The binder covered a surface of [ribosomal protein bS18]-alanine N-acetyltransferase from Candidatus Faeciplasma where strands, flanking helices and loops bring together acidic, aromatic and exposed backbone groups. All structures and outcomes here were computed from a model of the interface, not measured.

Target sequence, possibly one domain of the protein: MKDIPGLIIRDTLPEDLAGIMEIERSCFSSEAWSEGDFLYRLDKPEFVTLTAAFDGEVAGYIAVTGVCGASVDSVAVSKKFRRLGIASRLMIEALSRCGETAFLEVRESNKPAIELYKSLGFRKIGVRRGYYDSPEEDAVVMSRE

Starting 80-residue minibinder: VTKEELLRVFEAYFDPPALRELLEELFGREFKTDEEAREFLKEAIESGDIKEALEKGIKKNKRKRRILASISRYFIFMKQ

The two are predicted to dock like this:
């Protein structure tokens, strides 16, 4: 795993939320979580919420719930900072804190993300038909043991 | 994933007032207390009614869709 100069992966702080919300609205629009949804996670041990800061700017985040297995609830990287391996670094760090078993969902058409998850040891375990909209699309369910 | 573990999953994602509000939305009814809603959830997990309610909620509520989908993935790992 190669270091990315200028990148810091750390626990999310309340002051990160303005930058996180910019990413969230850009990536998820009507399905975007609220600032309150993120705040709810920050003070509870069941959740791992990490910020990727690139030269002090919020570049991405990951939200994982570790009650039984690690559910990757969201991972997003700012359009400005994509293709730098930030999502991979966020995933690796968050999962190292939650244990080895993990699972997630991804748009069937999102081949780059699926290949990333496969490289991290995830495999397809199912399909949720018509799960996504705008456009309507199946979700691939993936897990890592 | 046991039924007890699934209850803990719901309780992680939703504090008691939020869980009550969610269940009122999913099942179209009101509860008198947070504890009444929690007991109802336990019954819905046992009967399997919660699975259908979640699938409907995922399609209906865009803001909560991703959280509800996260919870519903645990049914893939439930033993019958």
């Amino acid at each position: 795993m190669k270091d990315i100069p200028g990148l810091i992966i750390r626990d999310t702080l309340p002051e990160d939320l303005a930058g996180i919300m910019e990413i969230e609205r850009s990536c998820f629009s009507s399905e975007a979580w609220s600032e309150g949804d993120f705040l709810y996670r920050l003070d509870k041990p069941e959740f791992v919420t990490l910020t990727a800061a690139f030269d002090g700017e919020v570049a991405g985040y990951i939200a994982v719930t570790g009650v039984c297995g690690a559910s990757v609830d969201s991972v997003a990287v700012s359009k400005k900072f994509r293709r730098l391996g930030i999502a991979s670094r966020l995933m690796i760090e968050a999962l190292s804190r939650c244990g080895e078993t993990a699972f997630l969902e991804v748009r069937e058409s999102n081949k780059p993300a699926i290949e990333l998850y496969k490289s991290l040891g995830f495999r397809k375990i199912g399909v949720r038909r018509g799960y996504y909209d705008s456009p309507e699309e199946d979700a691939v369910v993936m897990s890592r043991e | 994933v046991t039924k007890e573990e699934l209850l803990r999953v719901f309780e992680a994602y939703f504090d008691p007032p939020a869980l009550r509000e969610l269940l009122e939305e999913l099942f179209g009814r009101e509860f008198k207390t947070d504890e009444e809603a929690r007991e109802f959830l336990k019954e819905a997990i046992e009967s399997g009614d919660i699975k259908e309610a979640l699938e409907k909620g995922i399609k209906k509520n865009k803001r909560k869709r991703r959280i509800l989908a996260s919870i519903s993935r645990y049914f893939i790992f439930m033993k019958q």

The binder's first helix lay along target Y40, E46, V67 and C68, while its fifth ran from target E31 and W33 past D73 to F103. Every change was made in the binder, and each mutant was compared with the baseline, the best design up to that point.

## Mutant 1: R63E/A69V

R63E/A69V was predicted to be harmful. In the fifth helix, R63 had formed a salt bridge with target D37, whereas glutamate only grazed target S30 and A32. V69 rested on target Y131 as alanine had, and binder R65 lost its bridge to target D133. An acid plausibly suited this acidic region poorly, though valine may have contributed.

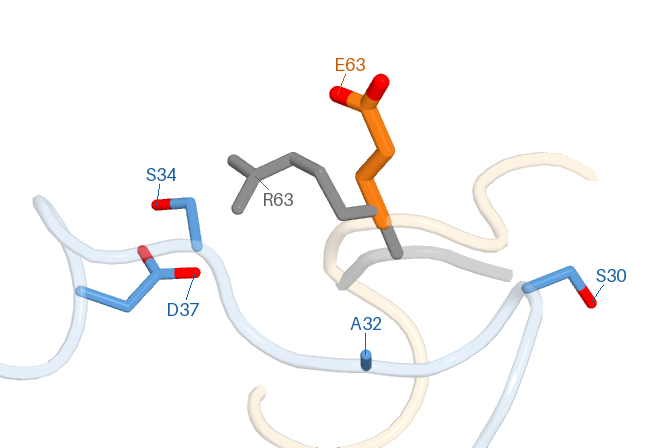
R63E near target S30, A32 and D37, with the old side chain gray, the new one orange and target residues blue. Dashes in these pictures mark polar contacts in a single prediction; only those that persist from model to model count as bonds in the text.

## Mutant 2: A12M/Y74F

The prediction for A12M/Y74F was strongly harmful. M12, in the first helix, reached beyond target E46 to K44 and F47, and F74 kept tyrosine's packing on target C68, S71 and F103. Elsewhere, binder R63, I76 and F77 lost contacts. The longer methionine may have shifted the binder, but the local contacts did not explain so large a drop.

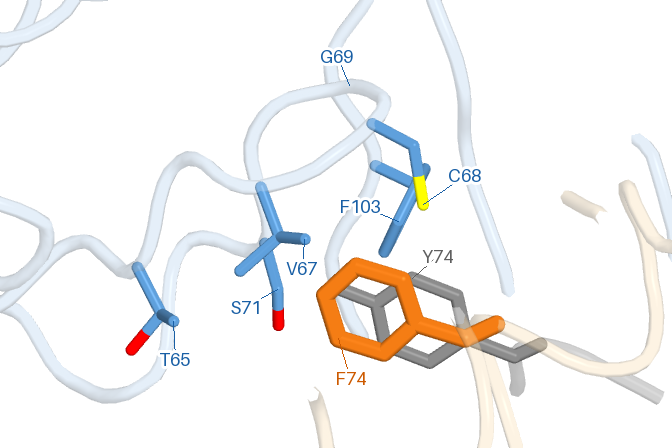
Y74F among target V67, C68, S71 and F103.

## Mutant 3: R8K/S72N

R8K/S72N was predicted to be harmless, with no real gain either. Lysine gave up most of arginine's packing on target V67, and N72 hydrogen-bonded to target R128 through its own backbone. Binder K62 lost its bridge to target D133, suggesting that contact was dispensable here. The starting design remained the baseline.

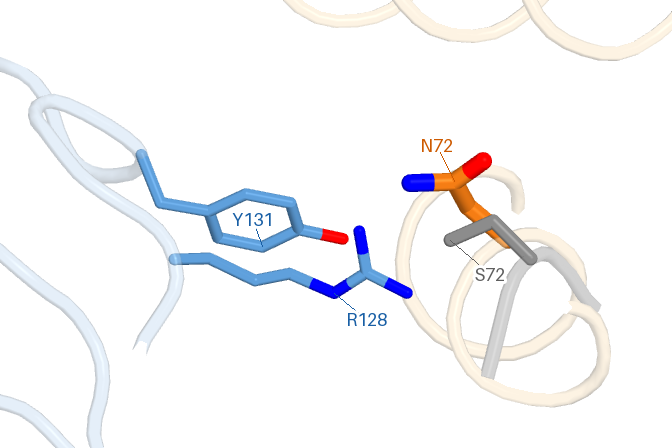
S72N beside target R128 and Y131.

## Mutant 4: R65M/A69S

R65M/A69S came out as very harmful in the prediction. R65 had bridged target E31 and D133, but neutral methionine merely lay against E31. S69 added a hydrogen bond to target Y131, while binder I58 slipped off that ring. Removing a positive charge between acids was the likeliest cost, although the changes were not separated.

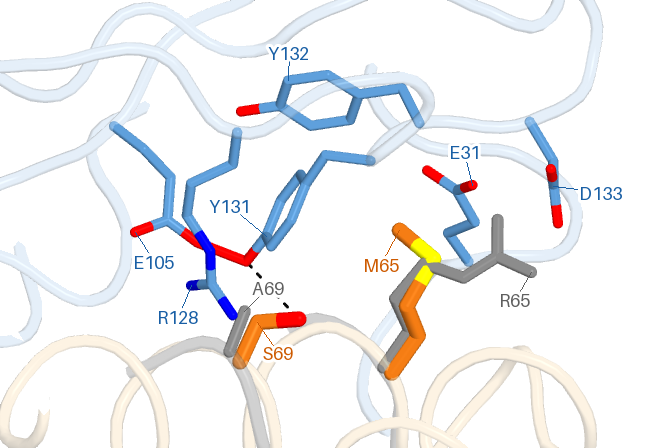
R65M and A69S with target E31, Y131 and D133.

## Mutant 5: E11V/S70Q

A strongly harmful effect was predicted for E11V/S70Q. Position 11 hardly touched target Y40 in either form. S70 had hydrogen-bonded to target D73, and the longer glutamine packed against that residue and bonded to its backbone. Binder I58, R63 and R65 all lost contacts, which hinted that the extra bulk displaced the fifth helix.

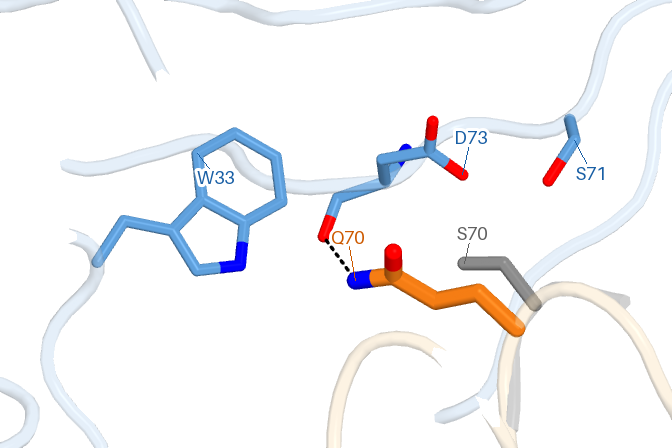
S70Q next to target W33, S71 and D73.

## Mutant 6: F14G/A69V

F14G/A69V was predicted to be severely harmful, and the model could not place the binder reliably. F14, in the loop after the first helix, had only brushed target Y40. Since A69V had allowed a docked complex in mutant 1, suspicion fell on glycine, which may have loosened the binder's own fold.

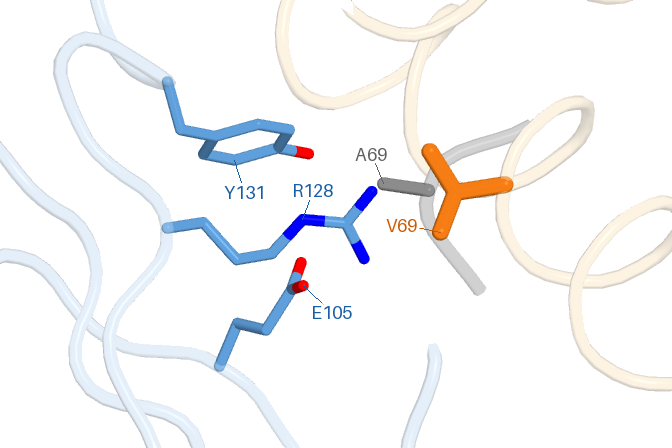
A69V, overlaid on the earlier design's pose, near target E105, R128 and Y131.

## Mutant 7: R8F/R66W

For R8F/R66W, the forecast was highly harmful, with no trustworthy docking arrangement. R8 had simply leaned on target V67. R66 had bridged target E24, packed on F28 and W33, and hydrogen-bonded to S74 and the E31 backbone. A rigid, uncharged tryptophan could hardly reproduce that network, making it the more probable cause.

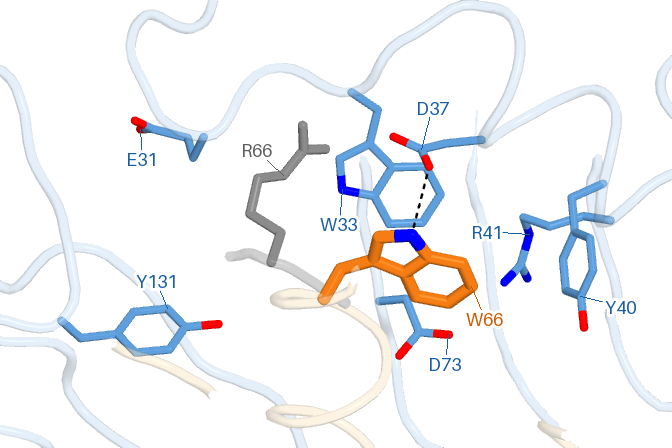
R66W with target E31, W33, D73 and Y131.

## Mutant 8: S72L/Y74H

S72L/Y74H was predicted to be harmful. Leucine replaced serine's hydrogen bond to target R128 with packing. Histidine gained a bond to the target C68 backbone and stayed on F103, but left S71. The salt bridges of binder K62 and R63 also disappeared, so the new bond apparently failed to offset the losses.

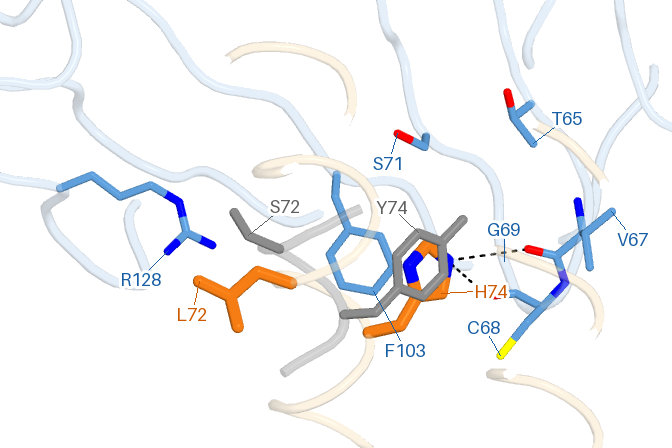
Y74H and S72L with target C68, S71, F103 and R128.

## Mutant 9: E5V/R73P

The model rated E5V/R73P as very harmful. V5 touched target C68 just as glutamate had. R73 had bridged target D73 and E105 and hydrogen-bonded to S71 and V72, while proline retained only packing on F103. Proline also lacks the backbone NH that a helix needs, so it may have distorted the fifth helix.

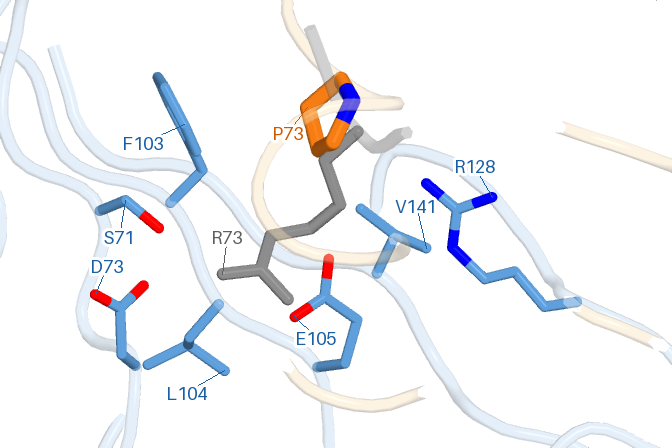
R73P facing target S71, D73, F103 and E105.

## Mutant 10: A12W/I67F

A12W/I67F was also predicted to be strongly harmful. W12 extended to target T65 and G66, and F67 added target D37 to isoleucine's contact with W33. However, binder V1 and Y74 left target C68, and V9 left target V67. The larger rings seemed to pry neighbouring residues away.

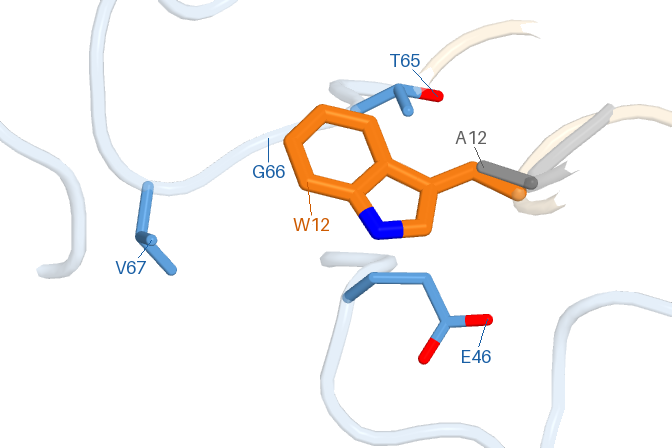
A12W against target E46, T65, G66 and V67.

## Mutant 11: A12V/Y74R

A12V/Y74R was predicted to be helpful and became the baseline. Valine kept the backbone hydrogen bond to target Y40 and packing on E46, adding F47 and V67. Arginine still lay on target F103 but now hydrogen-bonded to the backbone of V67, C68 and G69. Its guanidinium group suits a loop's exposed carbonyls, and valine plausibly filled space without crowding. Binder E55 also gained a bridge to target R128, while R73 lost its bridge to target D73. Neither change could be credited alone.

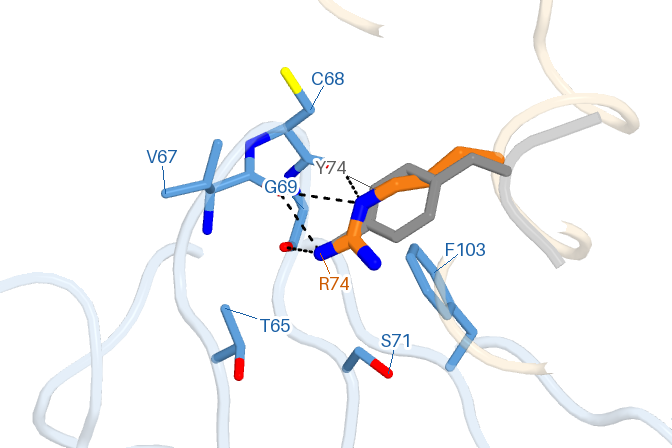
Y74R with target V67, C68, G69 and F103.

## Mutant 12: K64N/I67L

On the new baseline, K64N/I67L proved harmful in the model. Position 64 made no lasting target contact in either form, and leucine touched target W33 and D73 as isoleucine had. The contacts offered no explanation, though lost positive charge or asparagine's weaker helix preference could have mattered.

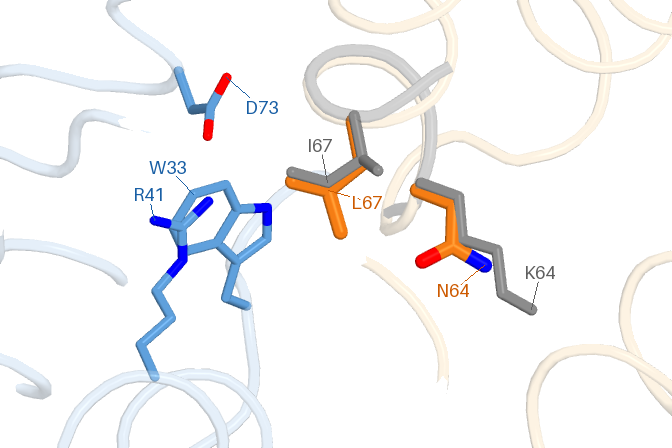
I67L and K64N with target W33, R41 and D73.

## Mutant 13: E11D/I76L

The computed effect of E11D/I76L was harmless, leaving the baseline in place. Both acids at position 11 only skimmed target Y40. I76 had by now only faint contact with target I125 and V141, and leucine grazed just I125. These conservative swaps at the rim probably had little to disturb.

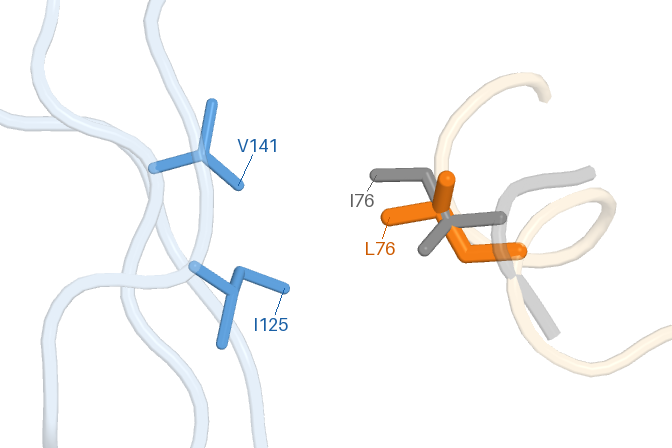
I76L near target I125 and V141.

## Mutant 14: R8Y/R73M

The prediction for R8Y/R73M was helpful, and both changes joined the baseline. Y8 kept the packing on target V67 and added a hydrogen bond to E46. M73 surrendered arginine's bridge to target E105 and bond to S71, but stayed on F103 and V141, a nonpolar patch suited to methionine. Binder Y13 and R74 picked up bonds to target S71. Charge at 73 thus appeared unnecessary here, pointing to proline's shape as the likelier problem in mutant 9.

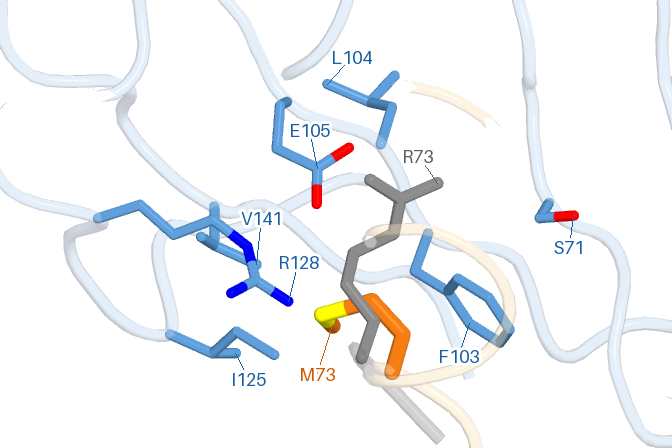
R73M with target S71, F103, E105 and V141.

## Mutant 15: Y8R/R66Q

Y8R/R66Q was predicted to be harmful. The restored R8 bridged target E46 and still touched V67. Q66 hydrogen-bonded to target W33 and the D73 backbone, but lost arginine's links to E24, F28, E31 and S74. As in mutant 7, this suggested a need for arginine's reach and charge, though both mutants also altered position 8.

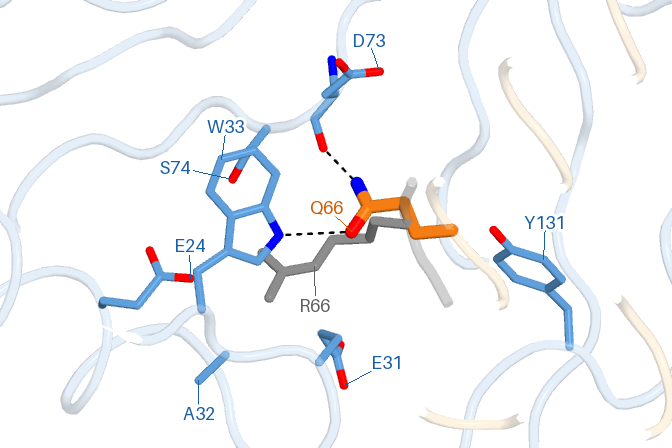
R66Q among target E24, E31, W33, D73 and S74.

## Mutant 16: V12A/I58F

A harmful result was computed for V12A/I58F. Alanine no longer reached target F47. In the fourth helix, F58 stayed on target Y131 and spread onto R128, while binder E55 lost its bridge to that arginine. Either an underfilled site at 12 or an intruding ring at 58 could have been responsible.

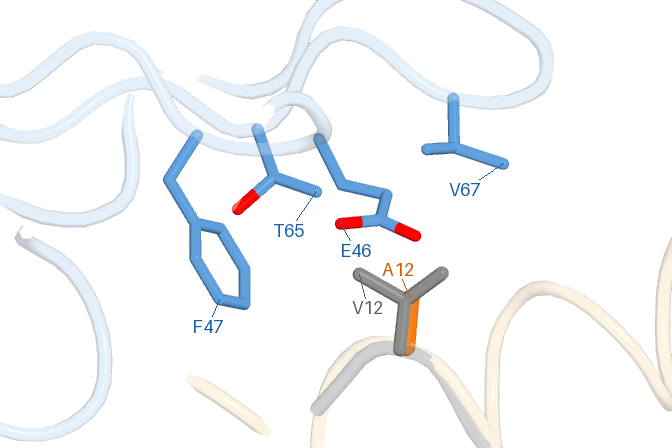
V12A beside target E46, F47, T65 and V67.

## Mutant 17: K62E/R74Q

K62E/R74Q was predicted to be very harmful. K62 had bridged target D133, and glutamate put a like charge there despite bonding to target S30. Q74 scarcely reached target C68 and F103, losing arginine's bonds to S71 and the backbone of T65, V67, C68 and G69. Repulsion and the lost network could both have contributed.

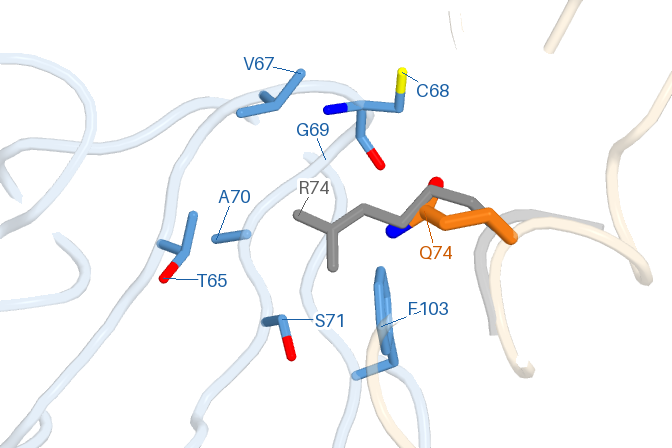
R74Q with target T65, V67, C68, G69, S71 and F103.

## The resulting design

The best design was mutant 14, carrying R8Y/A12V/R73M/Y74R. It was predicted to be far better than the start, with a confidently modelled interface.

Its sequence: VTKEELLYVFEVYFDPPALRELLEELFGREFKTDEEAREFLKEAIESGDIKEALEKGIKKNKRKRRILASISMRFIFMKQ

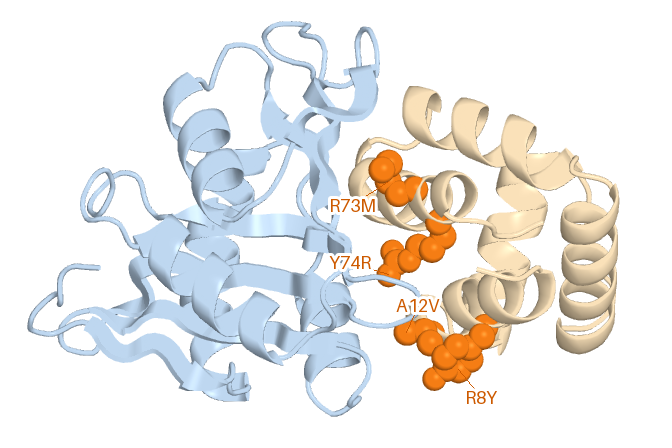
The whole final complex, with the target pale blue, the binder pale orange and side chains that differ from the start as orange spheres.

Because changes came in pairs, the preferences at single positions remained inferences. The predictions favored positive residues along the binder's fifth helix: K62 and R65 facing target E31 and D133, R66 reaching target E24 past F28 and W33, and R74 bonding to the target's V67–G69 backbone. Between them, they favored a small polar residue at 70 against target D73 and a flexible nonpolar one at 73 on target F103 and V141.

On the first helix, the preferred arrangement had tyrosine at 8 by target E46, a compact hydrophobic residue at 12 against target F47, and the unchanged Y13 bonding to target T65, S71 and D73. The predictions argued against acids at 62 or 63, neutral replacements for R65, R66 or R74, bulky residues at 12 or 70, glycine at 14 and proline within the fifth helix.